# A helical minibinder on a single-stranded DNA-binding protein

A tryptophan offers its broad indole ring from a strand of the target, the single-stranded DNA-binding protein of Micrococcales. Further tryptophans and a scattering of charged side chains extend the site. All structures and binding outcomes described here come from computational prediction, and none has been measured.

Target sequence: MTNGVTITVVGWAATDPREVVGEGVPFTSFRVASTPRRYDARAGAWQDGRTEWFTVKAFRDTAVNVAGSVRKGDPVVVHGRLRTEEWDTESGPRTGLVVDAGAVGHDLSRGTAVFTRRTHATAEAPADTGAVTS

Starting binder sequence: SSEELFKAILAFLKEMEKDIKEFAEKFIEFRLDEGYSKEETLKKAKELVKGMIELWNEEFYKKFLKR

Predicted structure:
Amino acid sequence: MTNGVTITVVGWAATDPREVVGEGVPFTSFRVASTPRRYDARAGAWQDGRTEWFTVKAFRDTAVNVAGSVRKGDPVVVHGRLRTEEWDTESGPRTGLVVDAGAVGHDLSRGTAVFTRRTHATAEAPADTGAVTS
Amino acid sequence: SSEELFKAILAFLKEMEKDIKEFAEKFIEFRLDEGYSKEETLKKAKELVKGMIELWNEEFYKKFLKR
């Protein structure tokens, strides 16, 4: 069993993915806000729990596909490895949650999406219903 | 130049305002369509906007102050 934490985050993309940086390995990142629902027996109703914020990072082909697919406001599911990261802020160092994504998808419980298979440049599709670029 | 820096800062602030507005509008519309009360929706929207402002403040620092 490999050490580390694997996590699945369901939430909303709070930013567009940053431009894929092409020097070396492609890279992109975006922020996700996740607000779980919790039953509150005192109120007799489901209520919002605390919103948690994640930075989602993706590399290689995943980065390219995410940058072309995910937009701010999209409902998403992110699966990957959780770690903490420290960065400098005007108020001093701050720690945040980062998911190094193995998979990113739209949350279809909240809408629909059009899937386009990623193909290499020589493939010819007989017919398709979406934009296919290679 | 100081003129180019000022223009870059203004562009950053416009992007931040647009980003936060677009996300908040989508969130509010979604919550009201799902039957959440207006009061509960506005309280959560305020919380989310605060969080987005913090994200943008960190991006501002990285872009203009750290380097």
């Amino acid at each position: 069993m490999t050490n580390g934490v694997t996590i699945t985050v369901v939430g909303w993309a709070a930013t567009d993915p940053r431009e894929v940086v092409g020097e070396g390995v492609p890279f992109t990142s975006f922020r996700v806000a996740s607000t779980p629902r919790r039953y509150d027996a005192r109120a007799g109703a489901w209520q919002d729990g605390r919103t948690e914020w994640f930075t989602v990072k993706a590399f290689r082909d995943t980065a390219v596909n995410v940058a072309g697919s995910v937009r701010k406001g999209d409902p998403v599911v992110v699966h990957g490895r959780l770690r903490t990261e420290e960065w400098d802020t005007e108020s001093g160092p701050r720690t945040g949650l980062v998911v190094d994504a193995g998979a990113v998808g739209h949350d279809l419980s909240r809408g629909t999406a059009v899937f386009t298979r990623r193909t290499h440049a020589t493939a010819e599709a007989p017919a398709d219903t979406g934009a296919v670029t290679s | 130049s100081s003129e180019e820096l000022f223009k870059a800062i203004l562009a950053f602030l416009k992007e931040m305002e647009k980003d936060i507005k677009e996300f908040a509008e989508k969130f509010i519309e979604f919550r009201l369509d799902e039957g959440y009360s207006k009061e509960e929706t506005l309280k959560k929207a305020k919380e989310l906007v605060k969080g987005m402002i913090e994200l943008w403040n960190e991006e501002f620092y990285k872009k203009f102050l750290k380097r």

The 67-residue binder meets the target with two helices. On helix 1, Phe23 rests against target Trp12, Ala14 and Gly73, while Asp19, Glu22 and Lys26 gather around target Lys72. On helix 2, Leu48, Met52 and Leu55 cover target Trp53, and Glu58 pairs with target Arg31 and Arg94. Each mutant is compared with the baseline, the best design so far, which is initially this one.

## 1. Glutamate 22 to tryptophan and lysine 26 to glutamate

This helix 1 pair is disfavored by the calculation and is not kept. In the baseline, Glu22 forms a salt bridge with target Lys72, while Lys26 hydrogen-bonds to that residue's backbone and lies against target Gly73. The mutant cannot be placed reliably. Tryptophan lacks the charge for the bridge and glutamate cannot donate the hydrogen bond, so either substitution could be responsible.

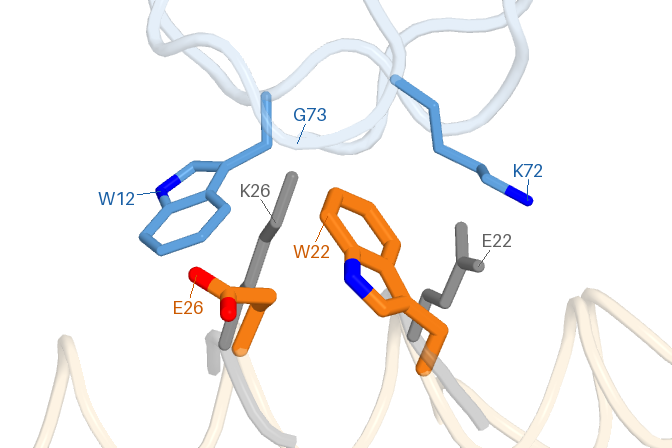
Glutamate 22 to tryptophan and lysine 26 to glutamate, with old side chains gray, new ones orange, and target Trp12, Lys72 and Gly73 blue. Throughout, dashed lines are the polar contacts of just the one model drawn; the description keeps to bonds found in a majority of the models.

## 2. Glutamate 34 to leucine and glutamate 59 to glutamine

Predicted binding is weaker, and the baseline stands. Glu34 on helix 1 only grazes target Arg110, as Glu59 on helix 2 does target Arg31, and the mutant has no dependable bound arrangement. Removing negative charge near these arginines may matter, but such marginal contacts do not establish a cause.

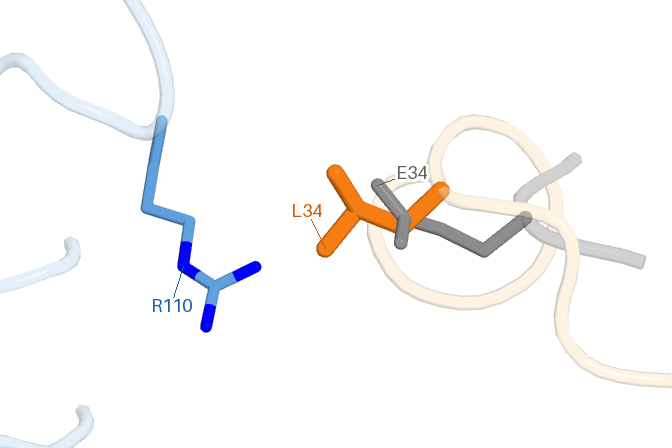
Glutamate 34 to leucine, beside target Arg110.

## 3. Leucine 48 to glycine

The substitution is predicted to be damaging and is dropped. Leu48, on helix 2, fits against target Thr51 and Trp53; with glycine, the binder's placement becomes uncertain. Glycine both removes the nonpolar side chain and tends to loosen helices, so the loss may reflect poorer packing, a less stable helix or both.

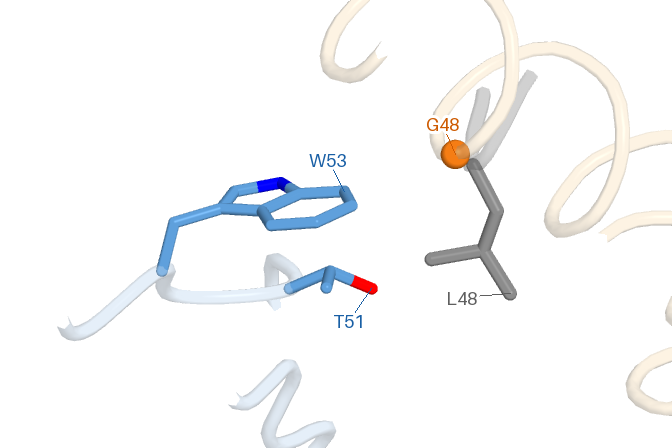
Leucine 48 to glycine, with target Thr51 and Trp53.

## 4. Leucine 55 to phenylalanine and glutamate 58 to proline

Together these helix 2 substitutions are expected to reduce affinity, and neither is retained. Leu55 touches target Arg31 and Trp53. Glu58 forms salt bridges with target Arg31 and Arg94, hydrogen-bonds to Trp87 and rests against Thr89. The mutant's contacts are unresolved. Proline cannot supply those polar interactions and may distort the helix, although crowding by phenylalanine is also possible.

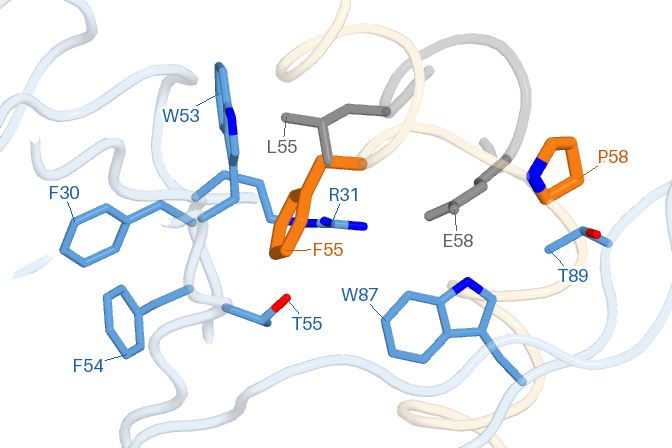
Leucine 55 to phenylalanine and glutamate 58 to proline, overlaid on the baseline pose near target Arg31, Trp53, Trp87 and Thr89.

## 5. Glutamate 54 to lysine

The charge reversal is predicted to be tolerated, with no gain to displace the baseline. On helix 2, Glu54 forms a salt bridge with target Arg94, whereas lysine puts a like charge beside it. The contacts alone would suggest a penalty. Perhaps exposure to water makes this ion pair worth little.

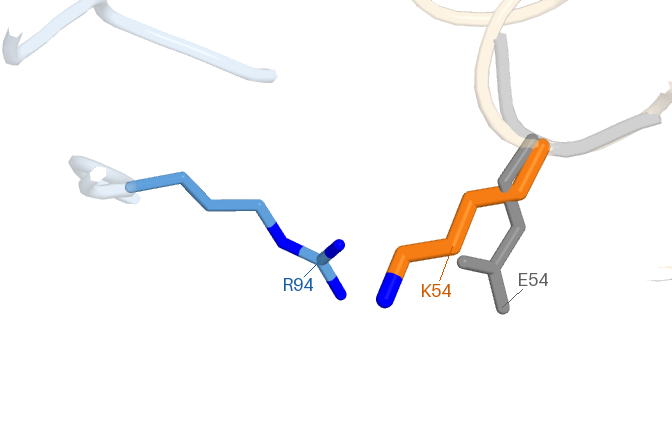
Glutamate 54 to lysine, beside target Arg94.

## 6. Glutamate 34 to aspartate

Predicted binding is essentially unchanged, so glutamate stays. The shorter acid turns a glancing contact between helix 1 and target Arg110 into a salt bridge. Pairing charges requires shedding some of their bound water, which may cancel the benefit here.

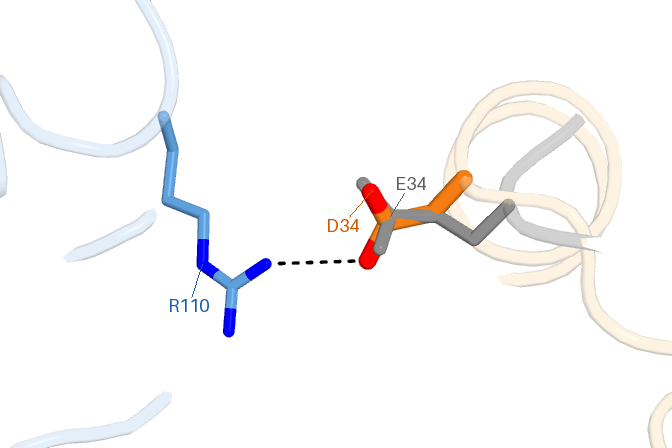
Glutamate 34 to aspartate, beside target Arg110.

## 7. Leucine 48 to methionine

The calculation is about indifferent to this exchange, and leucine remains. Methionine is nonpolar and suits a helix, so it could plausibly take leucine's place against target Thr51 and Trp53. That reading is tentative, because the model does not settle on a trustworthy position for the mutant.

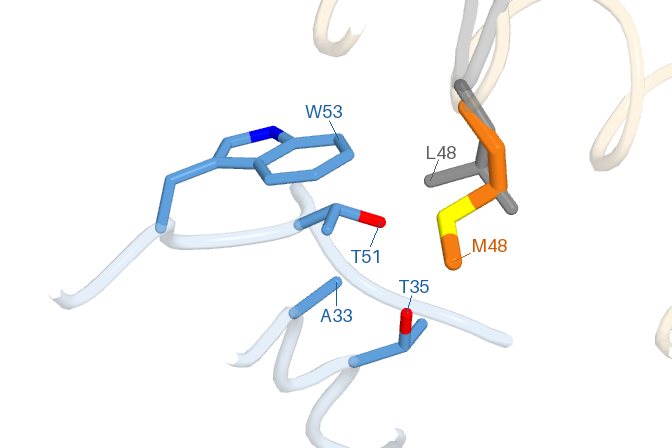
Leucine 48 to methionine, among target Ala33, Thr35, Thr51 and Trp53.

## 8. Leucine 48 to arginine

The result is a predicted loss, and the mutant is set aside. No reliable interface emerges to replace leucine's packing against target Thr51 and Trp53. Taken with glycine and methionine, arginine suggests that this position prefers moderate nonpolar bulk, and that a large charged group is costly to accommodate.

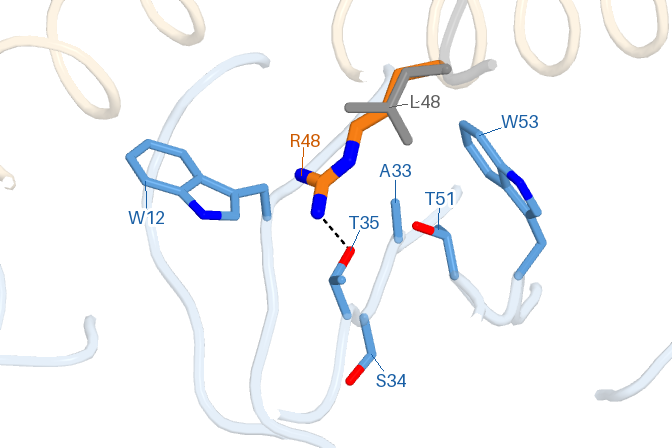
Leucine 48 to arginine, near target Trp12, Ala33, Thr35, Thr51 and Trp53.

## 9. Arginine 31 to asparagine

Asparagine is disfavored by the calculation, leaving the baseline intact. The binder's Arg31, on helix 1, forms a salt bridge with target Asp48 despite lying near the like charge of target Arg37. The mutant's bound geometry is uncertain. A short, neutral side chain would remove both attraction and repulsion, and the outcome suggests that the attraction matters more.

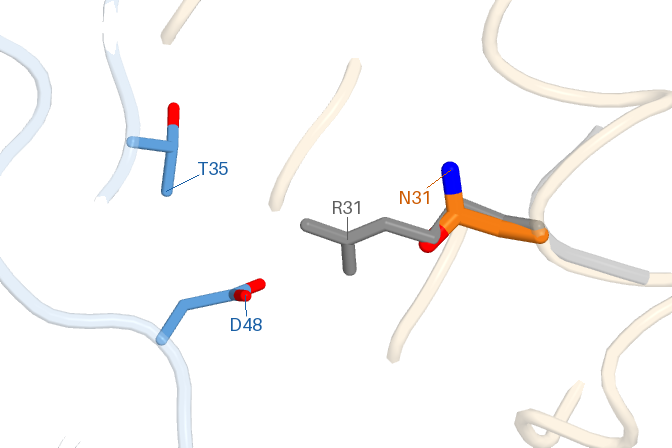
Binder arginine 31 to asparagine, overlaid on the baseline pose near target Thr35 and Asp48.

## 10. Leucine 65 to methionine

This substitution is predicted to be neutral and is not adopted. Near the end of helix 2, leucine and methionine alike only brush target Glu90. Exchanging similar side chains at the rim probably changes little that the target can sense.

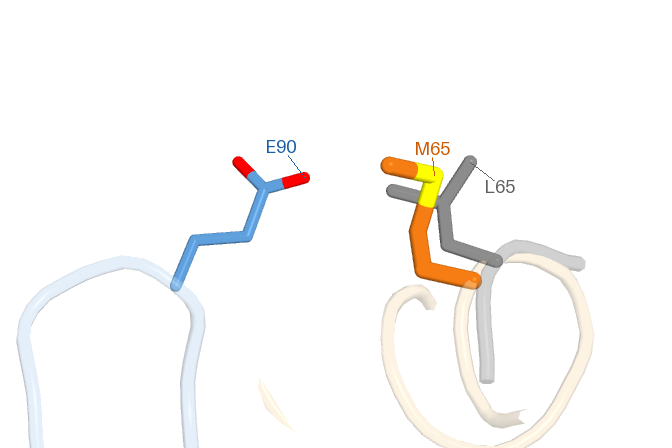
Leucine 65 to methionine, beside target Glu90.

## 11. Phenylalanine 30 to histidine

Histidine is favored by the calculation and enters the baseline. The binder's Phe30, on helix 1, lies against target Trp12 and Arg110; His30 keeps only the tryptophan contact. A smaller, more polar ring may suit this partly polar setting, but no new interaction accounts for the gain.

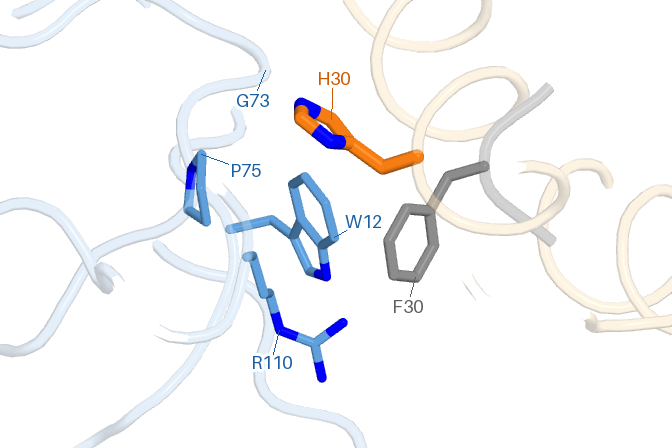
Binder phenylalanine 30 to histidine, with target Trp12, Gly73, Pro75 and Arg110.

## 12. Tyrosine 61 to tryptophan

Predicted binding is weaker than for the His30 baseline, so tyrosine stays. From helix 2, Tyr61 lies along target Asp88, Thr89 and Glu90. Tryptophan loses touch with Asp88, although elsewhere binder Leu48 picks up contact with target Trp53. The larger ring seems to fit less well where this strand runs into a loop.

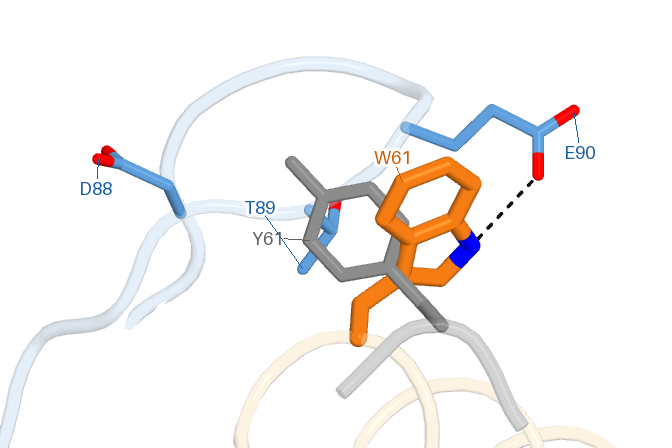
Tyrosine 61 to tryptophan, with target Asp88, Thr89 and Glu90.

## 13. Leucine 55 to isoleucine

The substitution is expected to enhance affinity and is carried forward with His30. Both isomers reach from helix 2 to target Arg31 and Trp53, so the identity of the partners does not explain the difference. Isoleucine branches closer to the backbone and may match their surfaces more snugly.

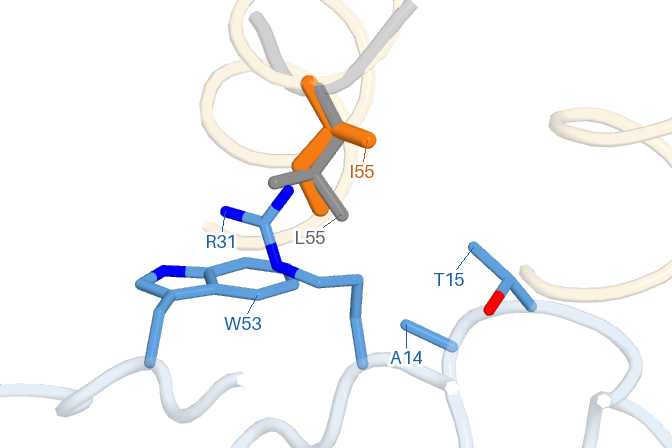
Leucine 55 to isoleucine, among target Ala14, Thr15, Arg31 and Trp53.

## 14. Tyrosine 61 to tryptophan, with Ile55 present

Tryptophan again brings a predicted loss and is discarded. This time it gives up tyrosine's packing along target Asp88, Thr89 and Glu90 without finding a lasting partner. Binder Glu58 also loses its hydrogen bond to target Trp87, binder Lys66 loses a salt bridge to target Asp88, and binder Lys63 approaches the like charge of target Arg18. The bulkier ring appears to disturb this whole end of helix 2.

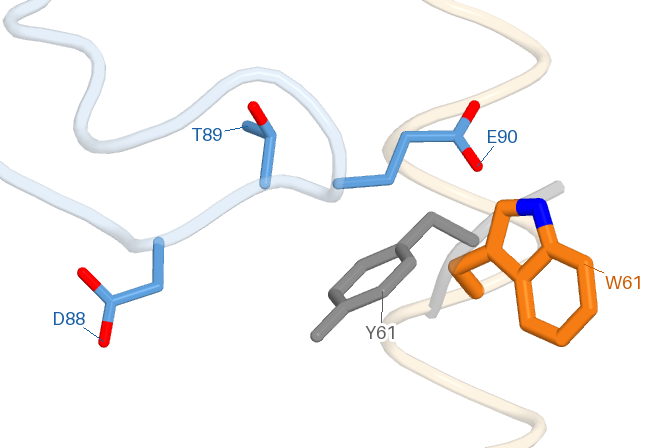
Tyrosine 61 to tryptophan, beside target Asp88, Thr89 and Glu90.

## 15. Tyrosine 36 to arginine and leucine 48 to arginine

The pair is predicted to be severely damaging, and the baseline holds. Tyr36, in the binder's connecting loop, leans on target Arg37, while Leu48 meets target Thr51 and Trp53. No credible pose is found for the mutant. Arg48 was already disfavored alone, and Arg36 may add repulsion from target Arg37, but the baseline has since changed and their shares cannot be separated.

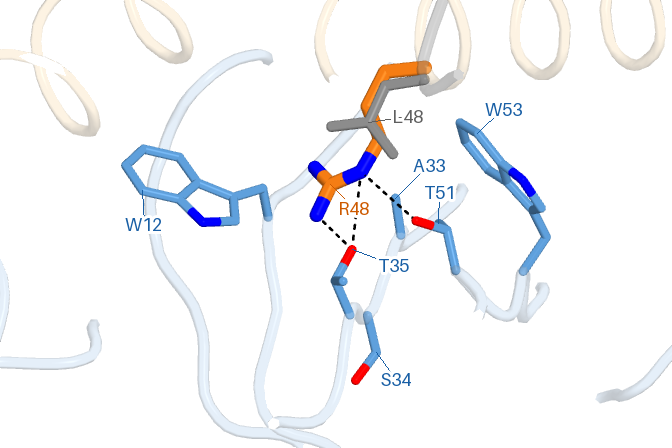
Leucine 48 to arginine, among target Trp12, Ala33, Thr35, Thr51 and Trp53.

## 16. Aspartate 19 to serine and phenylalanine 27 to tyrosine

A large predicted gain follows, and both helix 1 substitutions join the baseline. Ser19 still touches target Lys72 but gives up aspartate's salt bridge, while Tyr27 lies against target Trp12 as phenylalanine did. These contacts leave the gain unexplained. Binder Glu22 may make Asp19's charge redundant, and tyrosine's hydroxyl may suit a partly exposed ring, but neither substitution is tested alone.

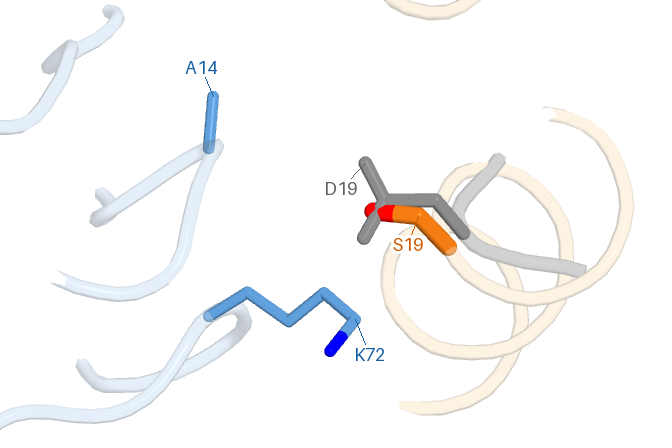
Aspartate 19 to serine, with target Ala14 and Lys72.

## 17. Lysine 26 to tyrosine

Predicted binding is far weaker, so lysine is retained. Tyrosine preserves the helix 1 contact with target Gly73 but loses the hydrogen bond to the backbone of target Lys72. On helix 2, Glu40 loses its salt bridge with target Arg37, along with its unfavorable proximity to target Asp48, and Lys44 loses its hydrogen bond to target Thr51. These distant changes suggest that Lys26 helps seat the whole binder.

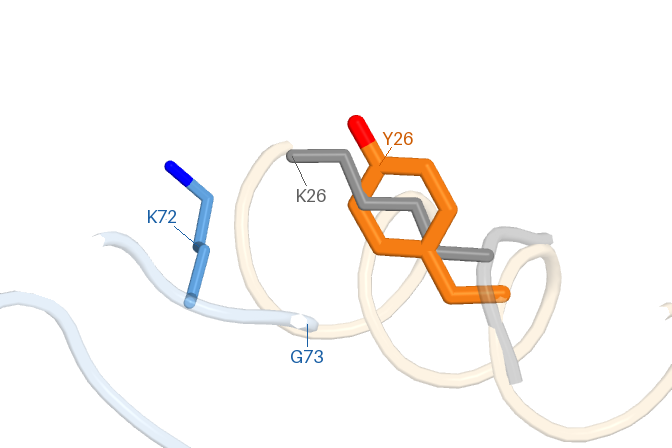
Lysine 26 to tyrosine, beside target Lys72 and Gly73.

## The best design and what the target wants

The best design is mutant 16, which combines aspartate 19 to serine, phenylalanine 27 to tyrosine, phenylalanine 30 to histidine and leucine 55 to isoleucine. Its predicted binding is far stronger than that of the starting design, and its interface is modelled with confidence.

Final binder sequence: SSEELFKAILAFLKEMEKSIKEFAEKYIEHRLDEGYSKEETLKKAKELVKGMIEIWNEEFYKKFLKR

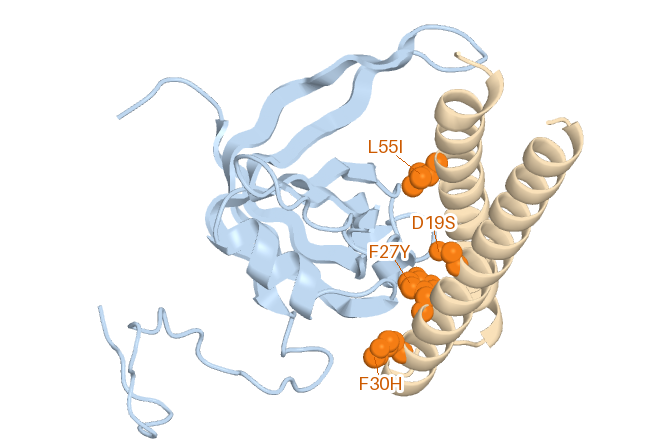
The final complex, with the target pale blue, the binder pale orange and the substituted side chains as orange spheres.

The predictions favor a binder that covers target Trp12 with rings and target Trp53 with nonpolar chains. Phe23, Tyr27 and His30 serve the first patch, with Tyr27 supported only in combination with Ser19. Met52 and Ile55 serve the second, flanked by leucine at position 48, where methionine appears tolerable. The roles of Phe23 and Met52 rest on modelled contacts alone.

Around these patches, the calculation favors keeping binder Lys26 as a donor to the target backbone and binder Arg31 opposite target Asp48. Binder Glu22 and Glu58 also look worth preserving for their salt bridges, although each was replaced only as part of a pair. Other ion pairs seem less important, since losing one at binder position 54 or adding one at 34 makes little predicted difference. The predictions argue against glycine or arginine at binder position 48, asparagine at 31, tryptophan at 61 and especially tyrosine at 26.